The target is a DUF4157 domain-containing protein from Burkholderiaceae.

Target sequence: MKIRIHSIWRVVPVPVIVVRRLPGRVVGISLGPLVLVRHGYHDDWPTLVHELEHCKQFWRGGAVIHLVRYLADPKYRLRTEIEAYRAELAACPPAERKGRLYDSADALAFGYGLGVDARACRRLLRVPG

Starting nanobody, numbered sequentially rather than by an antibody scheme: QVQLVESGGGLVQAGGSLRLSCAASGFTFSGYRMWWYRQAPGKEREWVAAINGSGSSTWYADSVKGRFTISRDNAKNTVYLQMNSLKPEDTAVYYCNVAIRSAGGPREAYWGQGTQVTVSA

Nothing here was measured experimentally; all structures and binding effects are computational predictions.

## Trial 1: position 100

The first substitution changes the binder's isoleucine 100 to arginine, in the CDR3 loop. Ile100 has no stable contact with the target. The sequence containing Arg100 is predicted to bind more tightly than the starting design and becomes the reference for comparison.

Arg100 forms a salt bridge with target Asp103, so charge pairing probably explains the gain. Nearby, binder Thr28 releases the target, while Tyr32 and Arg33 gain contacts.

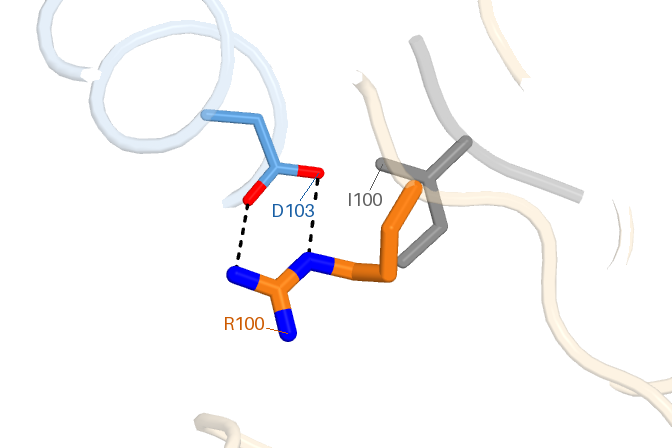
Isoleucine 100 (gray) to arginine (orange), with target Asp103 (blue). The close-ups each come from a single predicted structure, whose polar contacts are dashed; the description keeps to bonds found in a majority of the models.

## Trial 2: positions 104 and 109

This trial changes glycine 104 to phenylalanine and alanine 109 to tryptophan. The original CDR3 residues make backbone hydrogen bonds with target Ala107 and Arg25, respectively. The predicted consequence is greatly weakened binding, so the reference stands.

The binder can no longer be placed reliably. Added bulk may disrupt the loop's fit, but this trial cannot say which substitution is responsible.

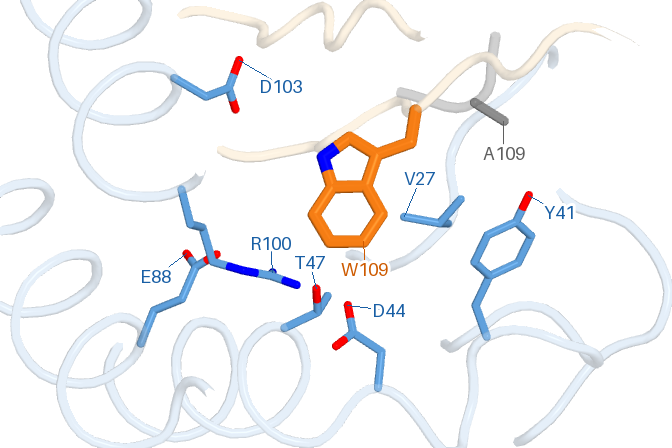
Alanine 109 to tryptophan, with target residues including Val27, Tyr41 and Asp44.

## Trial 3: position 31

In CDR1, glycine 31 changes to tryptophan. Gly31 only grazes target Ala95, Glu96 and Gly99. With Trp31, the modelled complex seems more tightly bound, and this design becomes the reference.

The ring lies against Lys98, Gly99 and Tyr102 on a target helix, probably covering surface that glycine leaves exposed.

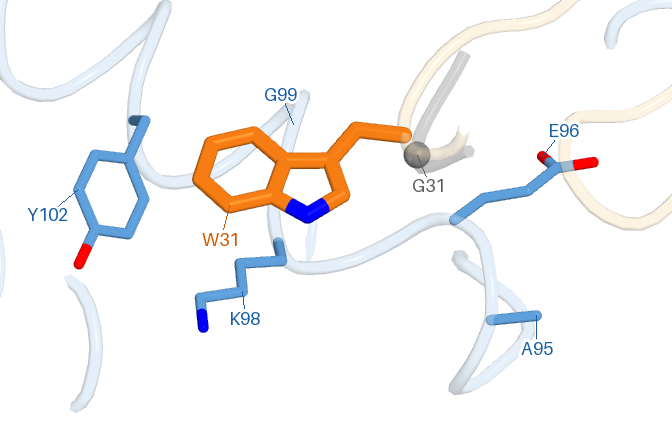
Glycine 31 to tryptophan, with target residues including Lys98, Gly99 and Tyr102.

## Trial 4: position 31

Changing tryptophan 31 to aspartate replaces the ring resting on that helix. The sequence containing Asp31 is predicted to bind far more loosely, so Trp31 stays.

Aspartate merely brushes the helix. Lost packing is the likely cause, perhaps compounded by a negative charge near target Glu96.

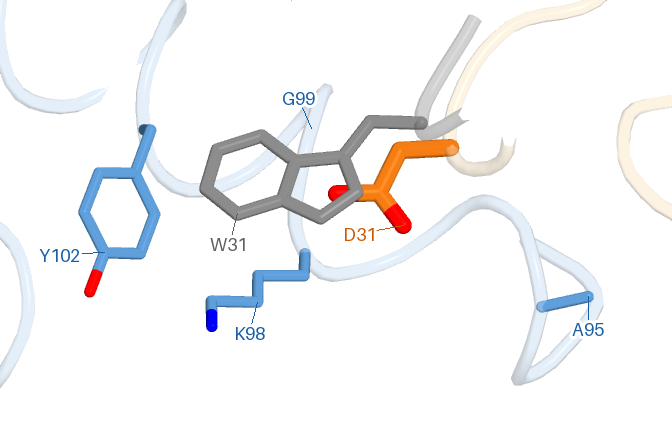
Tryptophan 31 to aspartate, with target Ala95, Lys98, Gly99 and Tyr102.

## Trial 5: position 98

In CDR3, valine 98 changes to isoleucine. Val98 hardly reaches target Tyr41. The computed consequence is roughly preserved binding, and the reference keeps valine.

Ile98 is equally peripheral, so its extra carbon apparently adds little.

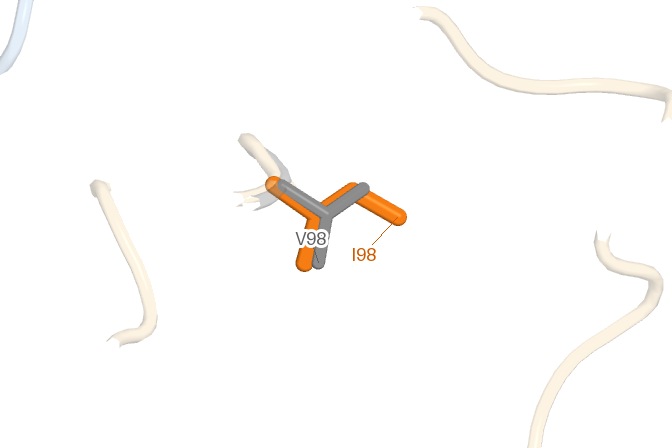
Valine 98 to isoleucine, with no target residue close enough to draw.

## Trial 6: position 104

Glycine 104 to phenylalanine now comes alone, at the residue whose backbone bonds to target Ala107. With Phe104, the modelled complex seems about as tightly bound, and the reference is unchanged.

The ring meets target Gly111 and Tyr112, possibly offsetting the loss of that bond and of binder Tyr37's contact with target Tyr41. This tolerance points to Trp109 as the likelier problem in trial 2.

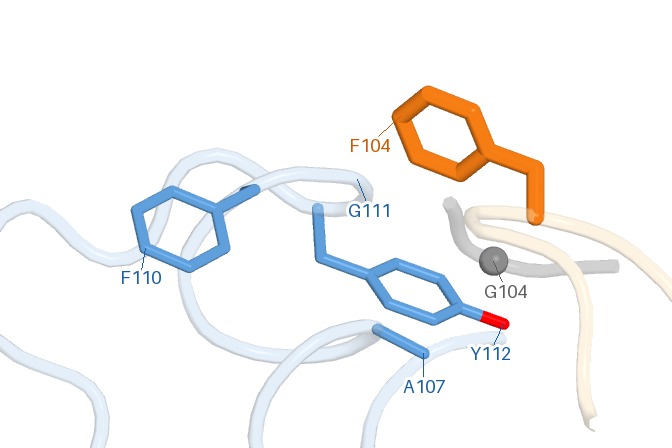
Glycine 104 to phenylalanine, with target Ala107, Phe110, Gly111 and Tyr112.

## Trial 7: positions 32 and 104

Tyrosine 32 to threonine is paired with glycine 104 to aspartate. Tyr32, in CDR1, touches target Gly99 and hydrogen-bonds to Asp103; Gly104 bonds to target Ala107. The sequence containing both substitutions is predicted to bind more loosely and is set aside.

Thr32 makes no lasting contact, Asp104 only skims target Tyr112, and binder Glu108 loses its salt bridge to target Arg25. Either substitution could account for the decline.

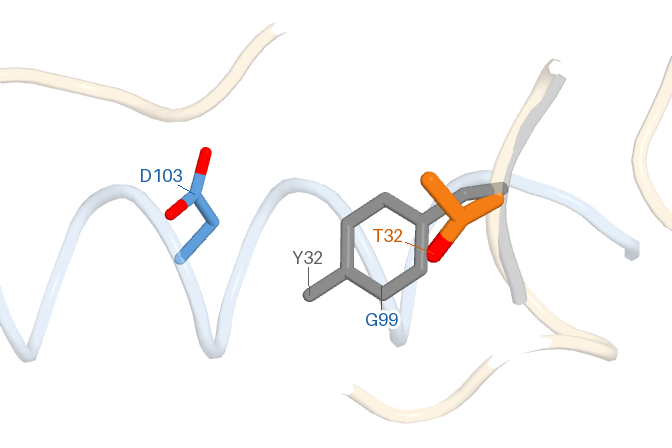
Tyrosine 32 to threonine, with target Gly99 and Asp103.

## Trial 8: positions 31 and 107

Here tryptophan 31 changes to isoleucine and arginine 107 to serine. Trp31 covers the target helix around Gly99, while Arg107, in CDR3, bonds to target Asp44, Thr47 and the Val27 backbone. The predicted consequence is much weaker binding, and neither is kept.

No dependable binding arrangement emerges. Removing aromatic packing and a salt bridge together plausibly costs too much, though their shares cannot be separated.

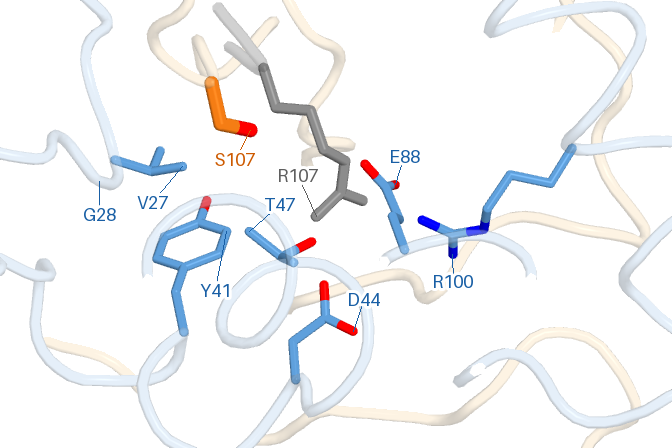
Arginine 107 to serine, with target residues including Val27, Asp44 and Thr47.

## Trial 9: position 101

Arginine 101 to glutamate reverses a CDR3 charge. Arg101 forms a salt bridge with target Glu88 and also contacts Tyr85, Asp103, Ser104 and Ala107. With Glu101, the modelled complex seems far more loosely bound, so arginine stays.

Glu101 still touches Tyr85 and Asp103 but sits close to Glu88, probably turning attraction into repulsion.

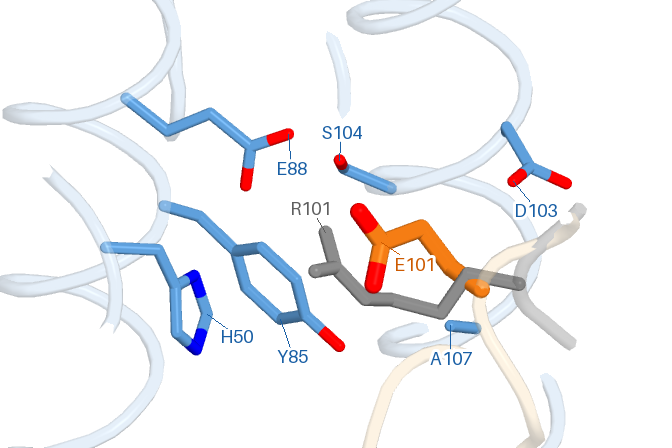
Arginine 101 to glutamate, with target residues including Tyr85, Glu88 and Asp103.

## Trial 10: positions 53 and 106

Glycine 53 to alanine, in CDR2, accompanies proline 106 to leucine, in CDR3. Gly53 has no consistent partner, and Pro106 rests against target Val26. The sequence containing both is predicted to bind more tightly and becomes the reference.

Ala53 nestles against target Ala95 and Glu96, hydrogen-bonding to the latter through its backbone. Leu106 retains the Val26 contact, and neighboring Arg107 gains packing, although Gly104 loses its backbone bond. A closer fit in either loop could explain the result.

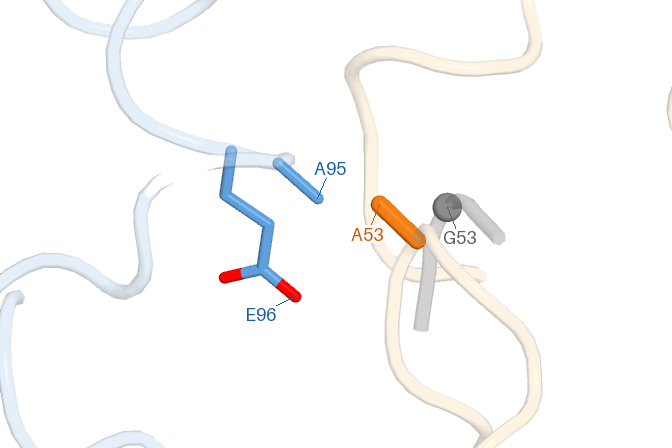
Glycine 53 to alanine, with target Ala95 and Glu96.

## Trial 11: position 97

At the base of CDR3, asparagine 97 changes to tryptophan. Asn97 hydrogen-bonds to target Tyr41. The computed consequence is weakened binding, so the reference stands.

Trp97 contacts target Arg38 and Tyr41, but the hydrogen bond disappears, as do salt bridges to target Arg20 and Arg25. The new packing apparently fails to repay these polar losses.

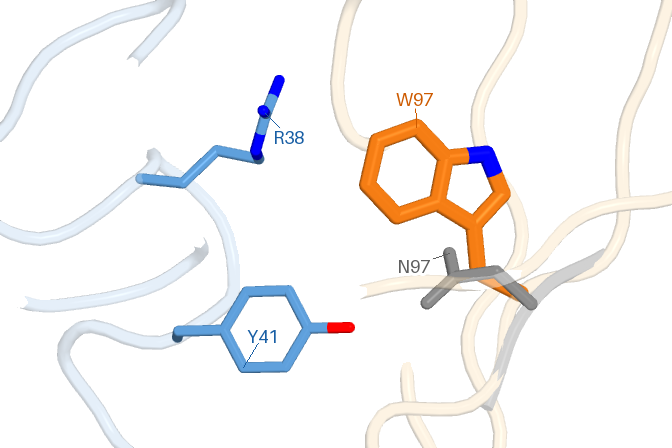
Asparagine 97 to tryptophan, with target Arg38 and Tyr41.

## Trial 12: position 33

In CDR1, arginine 33 changes to phenylalanine. Arg33 forms salt bridges with target Asp44 and Glu96, though it also lies near the target's positive Arg100. With Phe33, the modelled complex seems much more loosely bound, and arginine is retained.

Phe33 touches Asp44 without pairing its charge, and binder Tyr32 loses hold of target Gly99. The salt bridges seem to outweigh any repulsion from target Arg100.

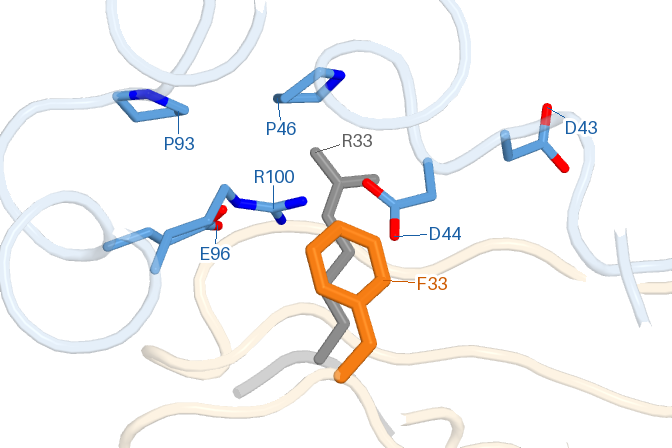
Arginine 33 to phenylalanine, with target residues including Asp44, Glu96 and Arg100.

## Trial 13: position 99

In CDR3, alanine 99 changes to arginine. Ala99 sits against target Tyr41. The sequence containing Arg99 is predicted to bind far more loosely and is dropped.

Its placement on the target is too uncertain to assign contacts. A long, charged side chain may simply not fit beside Tyr41.

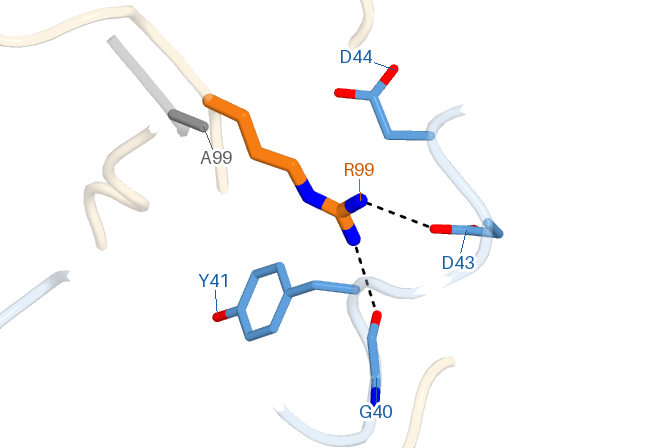
Alanine 99 to arginine, with target Gly40, Tyr41, Asp43 and Asp44.

## Trial 14: positions 33 and 54

This trial changes arginine 33 to threonine and serine 54 to asparagine. Arg33 bridges target Asp44 and Glu96; Ser54, in CDR2, just brushes target Ala95. The predicted consequence is weakened binding, and neither is carried forward.

Thr33 hydrogen-bonds to Glu96 and Asn54 settles against Ala95. These contacts probably cannot replace the salt bridges, though Asn54's own effect is unknown.

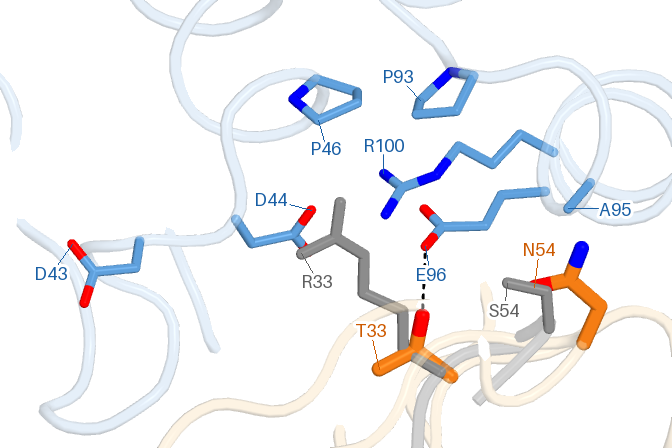
Arginine 33 to threonine and serine 54 to asparagine, with target residues including Asp44, Ala95 and Glu96.

## Trial 15: position 33

Arginine 33 to isoleucine again replaces the partner of target Asp44 and Glu96. With Ile33, the modelled complex seems more loosely bound, so the reference holds.

Ile33 leans on Glu96 but cannot form a salt bridge. Aromatic, polar and aliphatic replacements all appear in less favorable designs, suggesting that arginine's charge and reach matter here.

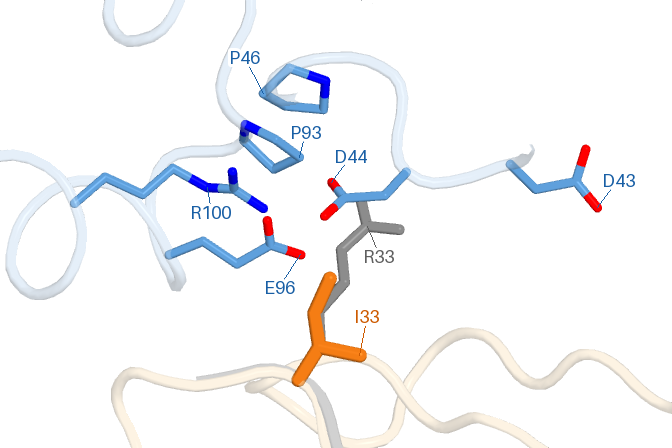
Arginine 33 to isoleucine, with target residues including Asp44, Glu96 and Arg100.

## What the predictions favor

The best design comes from trial 10. It carries Trp31, Ala53, Arg100 and Leu106 and is predicted to bind far more tightly than the starting nanobody.

Final sequence: QVQLVESGGGLVQAGGSLRLSCAASGFTFSWYRMWWYRQAPGKEREWVAAINASGSSTWYADSVKGRFTISRDNAKNTVYLQMNSLKPEDTAVYYCNVARRSAGGLREAYWGQGTQVTVSA

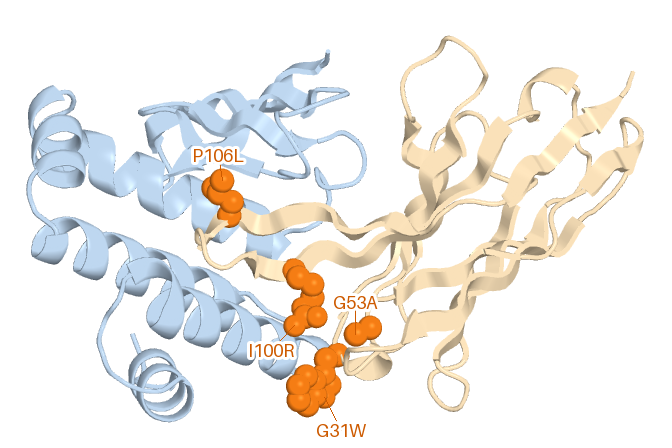
The final complex, with the target pale blue, the binder pale orange and the substituted side chains as orange spheres.

The predictions favor arginines facing the target's acidic residues: binder Arg33 with Asp44 and Glu96, Arg100 with Asp103, and Arg101 with Glu88. Binder Arg107, paired with Asp44, fits this pattern but is never changed alone.

They also favor a large aromatic at binder position 31 and probably tyrosine at 32, both against the target helix around Gly99. Beside target Tyr41, the binder does best with small Ala99 and hydrogen-bonding Asn97. The nonpolar Ala53 and Leu106 are supported only as a pair, while Ile98 and Phe104 are tolerated without benefit.

The changes to avoid are removing or reversing the paired positive charges, placing aspartate at 31, and putting bulky side chains at 97, 99 or, probably, 109.